Student: The target is a bacterial response regulator, with this sequence: MYTVLVLDDEESIRILYREELEEAGYRVLCAATTEQAWEILEKHEIHAVILDIKLRGESGLQFLQDLARTRRDLPVVLSTAYSSFKTDYSAWLADAYVVKSGSLDELKGELGRVLERRYGGLRDQ

The starting minibinder is: MEIEVDLDGRIIVIDLDNYKYYIDGDIIVAVITDEDGDYHVYVRYTDKNGKRQTKYVKVPKEPQ

Modelled complex:
Amino acid sequence: MYTVLVLDDEESIRILYREELEEAGYRVLCAATTEQAWEILEKHEIHAVILDIKLRGESGLQFLQDLARTRRDLPVVLSTAYSSFKTDYSAWLADAYVVKSGSLDELKGELGRVLERRYGGLRDQ
Amino acid sequence: MEIEVDLDGRIIVIDLDNYKYYIDGDIIVAVITDEDGDYHVYVRYTDKNGKRQTKYVKVPKEPQ
Repeated sequence: MYTVLVLDDEESIRILYREELEEAGYRVLCAATTEQAWEILEKHEIHAVILDIKLRGESGLQFLQDLARTRRDLPVVLSTAYSSFKTDYSAWLADAYVVKSGSLDELKGELGRVLERRYGGLRDQ
Repeated sequence: MEIEVDLDGRIIVIDLDNYKYYIDGDIIVAVITDEDGDYHVYVRYTDKNGKRQTKYVKVPKEPQ
């Protein structure tokens, strides 16, 4: 069972994503701030991060850069209402970019894909 | 701004600027604003067959 960290400052999104991802079979931990996210990463084994670029009073892209430096093999899926960051070089550090503009099937599909790519060779035969 | 959302014949009213994240302990409401100011509204509910469903509605911002 994979454990996923959701970093998003919008409480309604954390609630929605928790239920959607738990129904899909994930264990979900949520953070509203980068400080909370780092605390979770220190205390728990996290297999992937779902990261909102637009964080209140903080930079999600800076968090992505810091995460790539310190946890380079940890998959990251960007999930944001903003499509304009797709051309930002910092966003290219993420394993996937998902725009919040419709069904959550794309988010779940990309999450499953990055997890399989990173951990799929570790399954028992 | 208030909108009506049809959940398989059940109409709920959501105030996009002041909504409850939970309605009746069952319905989850999430509202976000995109870069153009339009609202993206997700409503997760239990359908008549007992299955959890998520409905999505895009709502243009109010005229300024």

Tutor: All the structures and binding effects here are computed rather than measured, so they may be mistaken.

Student: The first step is V31H, in the binder's third strand. What happens?

Tutor: Val31 only grazes the target's Glu10 and Ser12. With histidine, computed binding goes down. His31 just brushes Ser12, and the binder's Ile28 loses contact with the target's Leu16. Valine suits a strand well, so the replacement may unsettle neighbours that do reach the target.

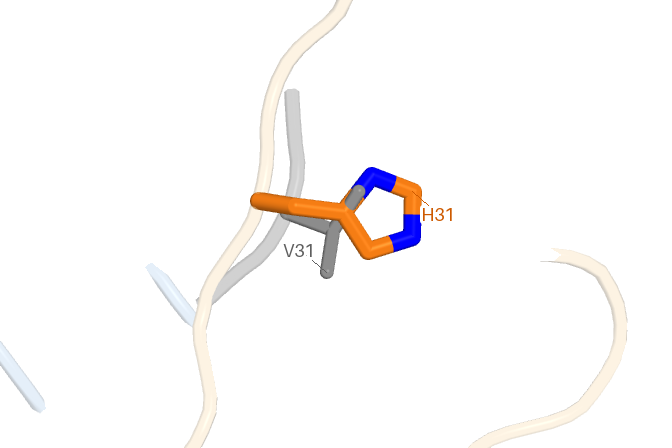
V31H, with the old side chain in gray and the new one in orange; target residues, blue in the close-ups, are too distant to be drawn here. Only one of the repeated predictions is pictured each time, with dashes for its possible hydrogen bonds; some don't hold up in repeat predictions, and the text doesn't count them.

Student: What about T54F, in the fifth strand?

Tutor: Thr54 hydrogen-bonds to Glu20 on a target helix. Phenylalanine comes out far behind in the prediction, and the binder can no longer be placed reliably. The ring cannot supply that hydrogen bond and probably crowds a spot suited to a small polar group.

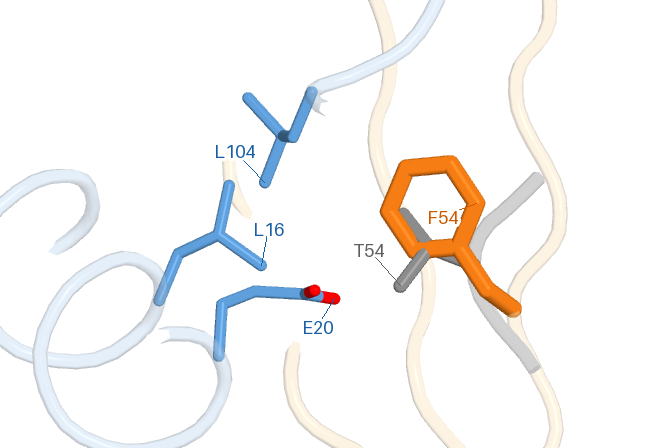
T54F beside the target's Leu16, Glu20 and Leu104.

Student: And Y21K, in a binder loop?

Tutor: Tyr21 lies against Glu11, Ser12 and Ile15 of the target. The replacement is predicted to be deleterious. Lysine keeps Glu11 and Ser12 but loses Ile15. Its charge might seem a match for the glutamate, but a broad ring apparently serves this surface better.

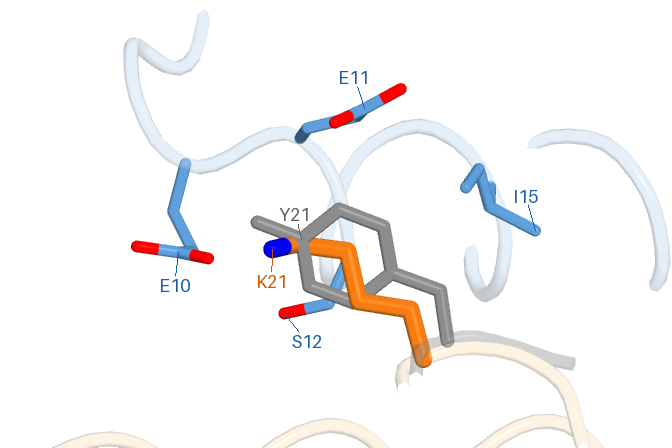
Y21K with the target's Glu10, Glu11, Ser12 and Ile15.

Student: How does D34S fare?

Tutor: Asp34, in the third strand, rests against Ala81 in a target loop. Serine comes out behind in the prediction. It leaves Ala81 and makes only glancing contact with the target's Tyr82, perhaps because it is too short to fill the space.

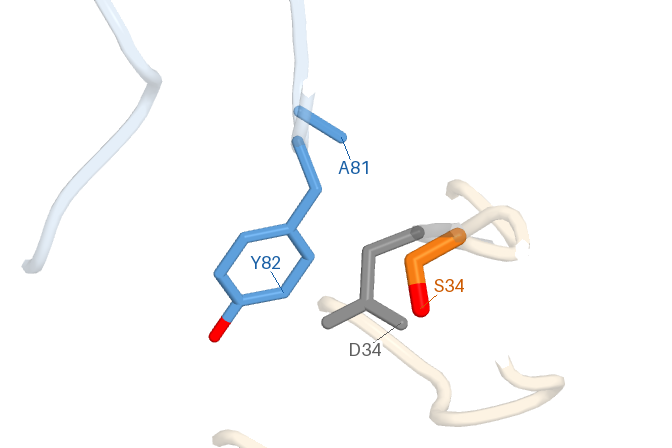
D34S near the target's Ala81 and Tyr82.

Student: What does Y21L do?

Tutor: It again replaces the tyrosine lying on the target's Glu11, Ser12 and Ile15, and computed binding falls sharply. Leucine touches the same residues, so its own contacts don't explain this. Elsewhere, the binder's Tyr19 loses its hydrogen bond to Ser12, while the backbone of its Lys20 gains one. The binder's Ile28 also leaves the target's Leu16 and Glu19. The ring may help hold this region in position.

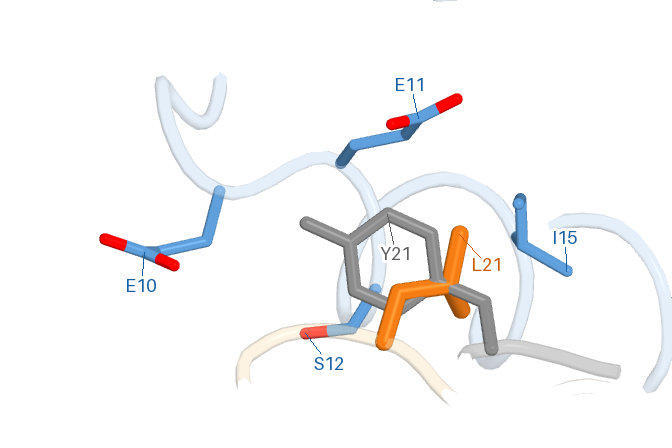
Y21L with the target's Glu10, Glu11, Ser12 and Ile15.

Student: Next is A30F, in the third strand.

Tutor: Ala30 sits against Ser12 and Leu16 on the target helix. Phenylalanine is predicted to be strongly deleterious, and no dependable arrangement of the complex emerges. Strand and helix probably approach too closely here to admit a ring.

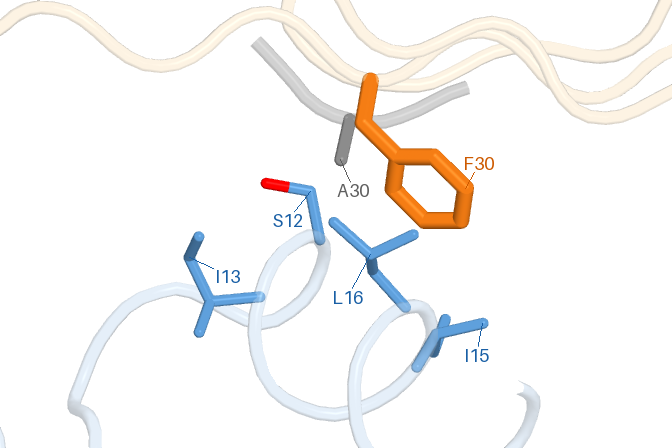
A30F facing the target's Ser12, Ile13, Ile15 and Leu16.

Student: What about E35M, in the loop after that strand?

Tutor: Glu35 leans on the target's Tyr82 and hydrogen-bonds to the backbone of Ser83 and Ser84. With methionine, computed binding goes down. The Tyr82 contact survives, but the hydrogen bonds disappear. Methionine has similar reach, so the missing carboxylate, a good partner for backbone NH groups, is the likely cause.

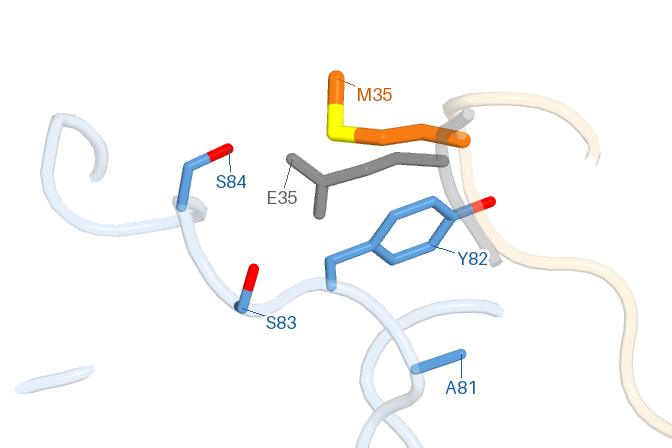
E35M with the target's Ala81, Tyr82, Ser83 and Ser84.

Student: And Y42T, in the fourth strand?

Tutor: Tyr42 nestles against the target's Leu16, Gly102 and Leu104, and hydrogen-bonds to the Gly102 backbone. Threonine comes out far behind in the prediction, leaving the binder's position uncertain. It has a hydroxyl too, but probably lacks the reach to make that bond or cover the leucines.

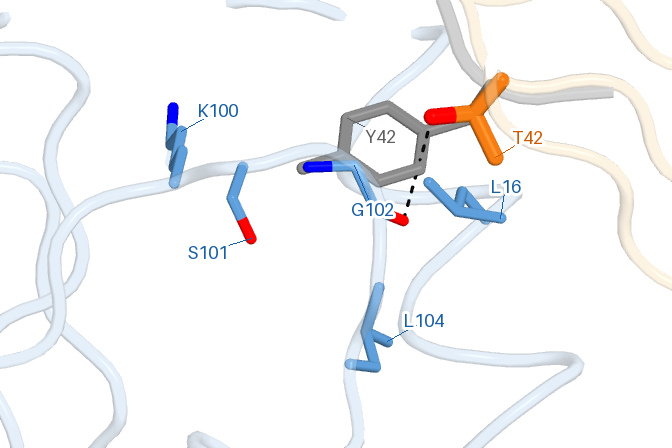
Y42T among the target's Leu16, Lys100, Ser101, Gly102 and Leu104.

Student: What happens with Y22S?

Tutor: Tyr22, in a binder loop, touches the target's Ile15. The replacement is predicted to be deleterious. Serine makes no lasting contact with the target. The binder's Ala30 gains contact with the target's Ile13, and its Glu35 gains a hydrogen bond to Ser84, but these apparently cannot make up for uncovering hydrophobic Ile15.

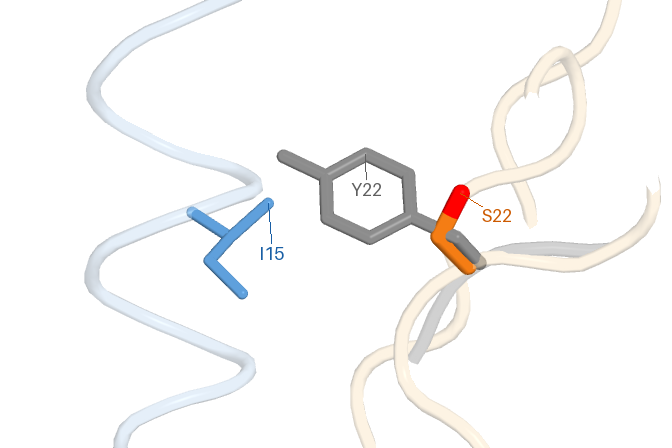
Y22S beside the target's Ile15.

Student: How about E35V?

Tutor: This again removes the glutamate that meets the target's Tyr82 and the backbone of Ser83 and Ser84. Computed binding drops. Like methionine, valine keeps Tyr82 without the hydrogen bonds, and the binder's Asp34 also loses the target's Ala81. Together, the replacements suggest that nonpolar contact alone is insufficient here.

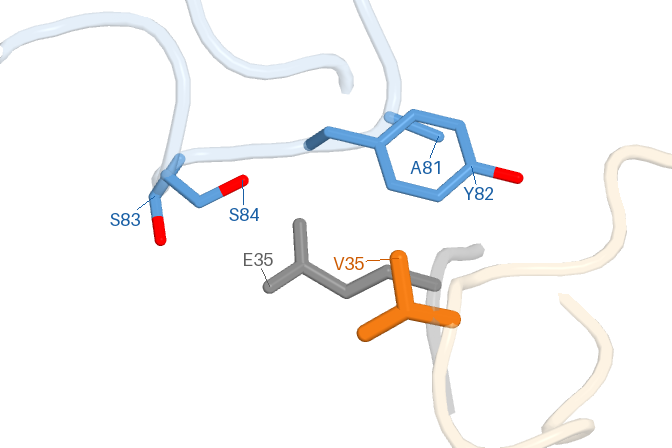
E35V with the target's Ala81, Tyr82, Ser83 and Ser84.

Student: And Y42G?

Tutor: That takes away the side chain touching the target's Leu16, Gly102 and Leu104. Computed binding goes down steeply, and the model finds no convincing fit. As with threonine, losing the ring and its hydrogen bond probably matters, and glycine may also loosen the strand.

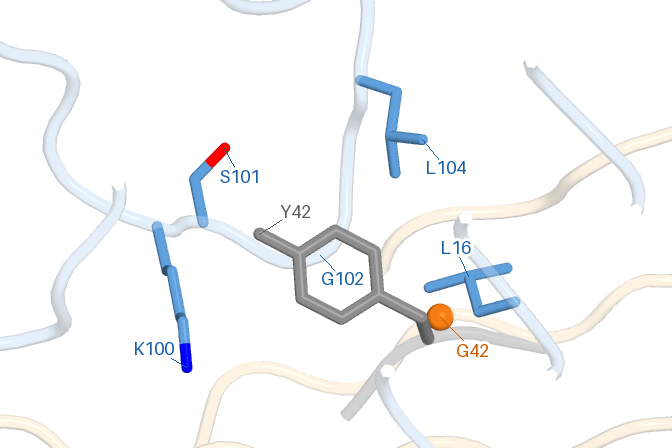
Y42G among the target's Leu16, Lys100, Ser101, Gly102 and Leu104.

Student: What does A30I do?

Tutor: It replaces the alanine against the target's Ser12 and Leu16, and is predicted to be highly deleterious. The complex has no reliable placement. Isoleucine generally suits strands, so, as with phenylalanine, lack of room is the likelier problem.

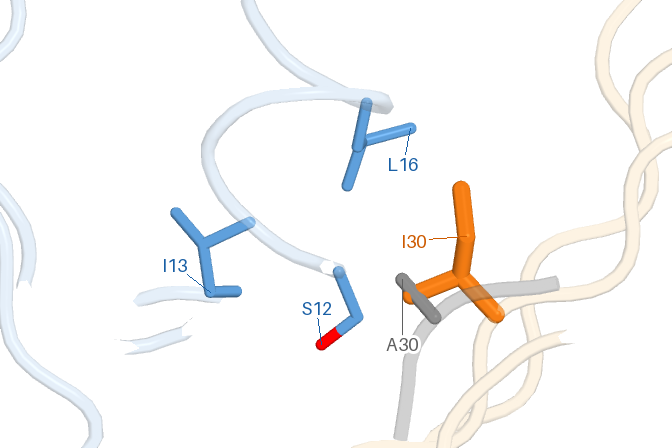
A30I facing the target's Ser12, Ile13 and Leu16.

Student: Next is Y19W, in a binder loop.

Tutor: Tyr19 touches the target's Ser12 and hydrogen-bonds to it. Tryptophan comes out ahead in the prediction, so this becomes the best design so far. The hydrogen bond goes, but Trp19 lies against both Ser12 and the target's Glu10, and the binder's Ala30 gains contact with Ile13. Wider coverage by the larger ring seems to outweigh the lost bond.

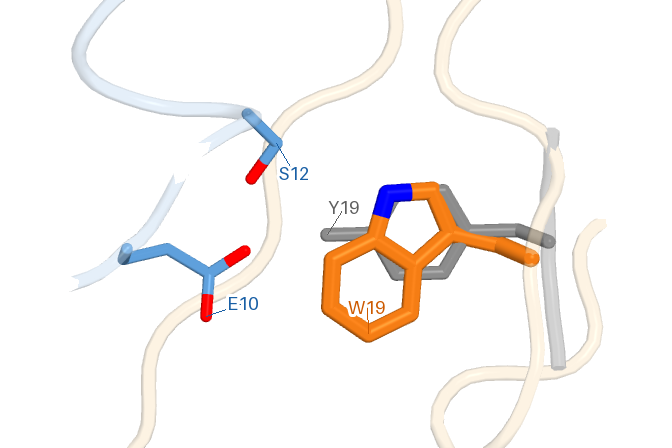
Y19W with the target's Glu10 and Ser12.

Student: With Trp19 carried forward, what about R44Q?

Tutor: Arg44, in the fourth strand, lies along the target's Leu16, Glu19 and Glu20, and forms salt bridges with Glu19, Glu20 and Glu23. With glutamine, computed binding falls sharply, and the docking becomes uncertain. A shorter, neutral side chain cannot form those salt bridges, which suggests that this acidic helix face needs a long, positive partner.

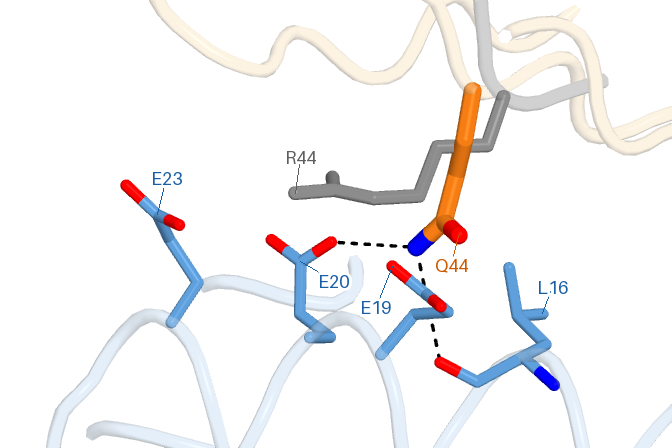
R44Q opposite the target's Leu16, Glu19, Glu20 and Glu23.

Student: How does A30I behave now that the binder has Trp19?

Tutor: Ala30 now contacts the target's Ile13 as well as Ser12 and Leu16. Isoleucine comes out far behind in the prediction, again with no trustworthy placement. The space appears to be just as unwelcoming to a larger side chain.

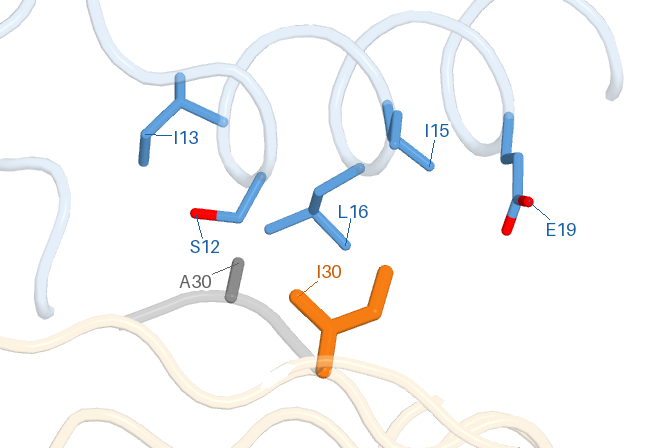
A30I in the Trp19 design, with the target's Ser12, Ile13, Ile15, Leu16 and Glu19.

Student: What about Y56L, in the fifth strand?

Tutor: Tyr56 covers Ser101 and Gly102 in a target loop. The replacement is predicted to be deleterious. Leucine retains only Gly102. The binder's Trp19 also loses the target's Glu10 and Ser12, and its Asp34 loses Ala81. A branched side chain may sit less well on this loop than a flat ring, letting the binder shift.

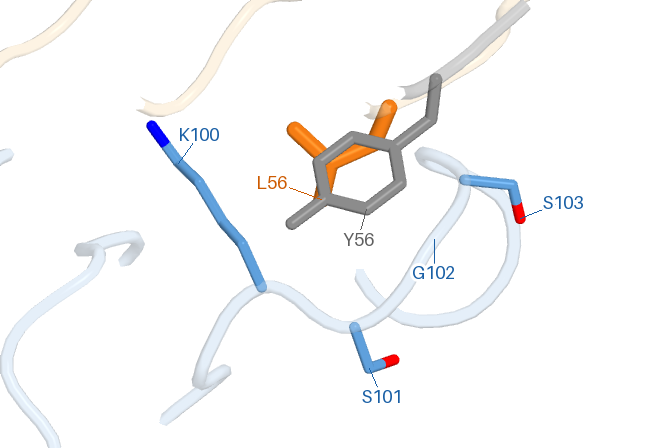
Y56L with the target's Lys100, Ser101, Gly102 and Ser103.

Student: And Y56F?

Tutor: It replaces the same tyrosine over the target's Ser101 and Gly102. Computed binding goes up, making this the best design so far. Phe56 keeps both contacts, while the binder's Ile32 gains the target's Glu10 and its Tyr42 gains a hydrogen bond to the Ser101 backbone. The ring seems to be what counts, and dropping the hydroxyl may let the binder settle more closely.

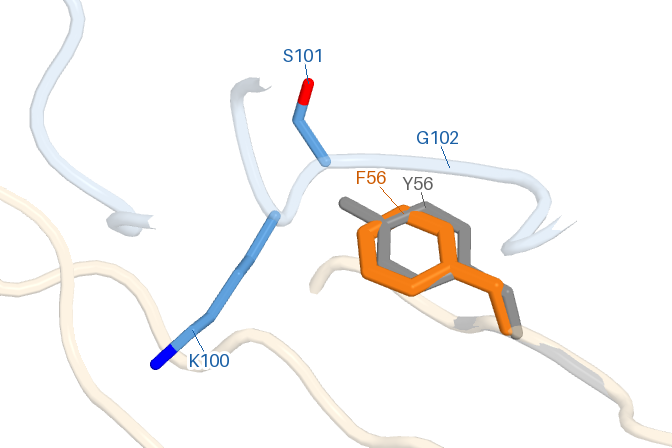
Y56F with the target's Lys100, Ser101 and Gly102.

Student: Keeping Trp19 and Phe56, what does H40D do?

Tutor: His40, in the fourth strand, touches the target's Ser101 and hydrogen-bonds to the Lys100 backbone. Aspartate is predicted to be strongly deleterious. It merely skims Lys100. The binder's Trp19 also loses the target's Glu10 and Ser12, and its Ala30 loses Ile13. An acid near a lysine sounds attractive, but histidine probably donates a hydrogen bond to the backbone carbonyl, which aspartate cannot.

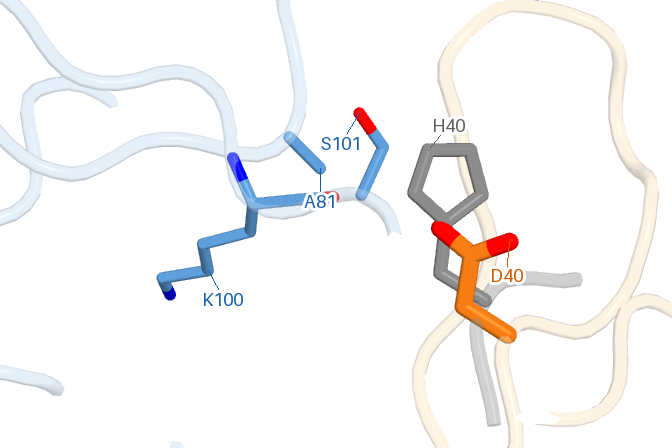
H40D near the target's Ala81, Lys100 and Ser101.

Student: What happens with I28V, in the third strand?

Tutor: Ile28 spans Ile15, Leu16 and Glu19 on the target helix. With valine, computed binding goes down by a wide margin. Only the Ile15 contact remains. Valine is just one carbon smaller, but that carbon apparently provides the reach to Leu16 and Glu19.

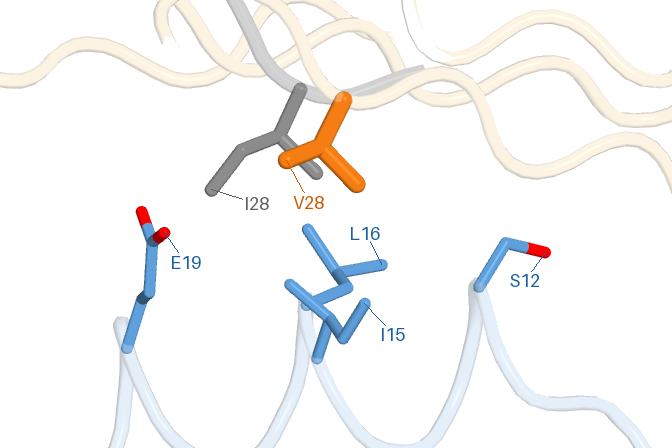
I28V against the target's Ser12, Ile15, Leu16 and Glu19.

Student: Which design is best overall?

Tutor: The one carrying Y19W and Y56F, which comes out ahead of the start in the prediction and has a confidently modelled interface. Its sequence is: MEIEVDLDGRIIVIDLDNWKYYIDGDIIVAVITDEDGDYHVYVRYTDKNGKRQTKFVKVPKEPQ

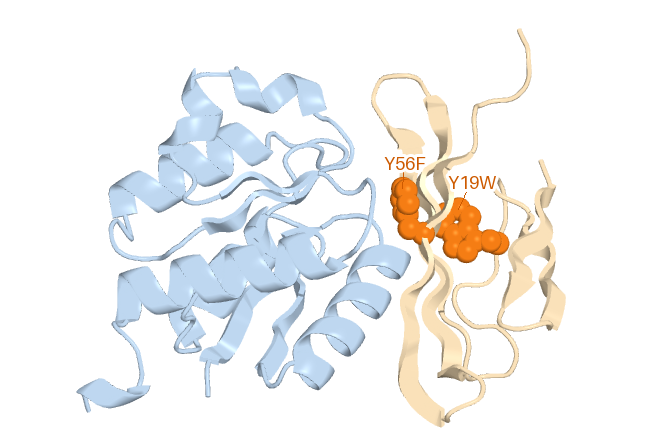
The final complex, with the target in pale blue, the binder in pale orange and the side chains that differ from the start as orange spheres.

Student: So what does this target want from a binder?

Tutor: Along the target helix bearing Ser12, Ile15 and Leu16, the predictions favor closely fitted nonpolar surfaces. On the binder, that means tryptophan at 19, tyrosines at 21 and 22, isoleucine at 28 and a small alanine at 30. Valine does better than histidine at 31, despite little direct contact. The acidic stretch of that helix is best met by the binder's positive Arg44 and its small hydrogen-bonding Thr54.

At the target loop from Lys100 to Gly102, they favor rings: the binder's His40 and Tyr42 to bond with the backbone, and Phe56 to lie over it. Near the target's Ala81 to Ser84, they favor keeping the binder's Asp34 and Glu35.

The changes to avoid are added bulk at binder positions 30 and 54, smaller side chains at 28 and 42, loss of the charge at 44, an acid at 40, nonpolar residues at 35, and giving up the rings at 21, 22 and 56. Both predicted gains come from exchanging one aromatic side chain for another.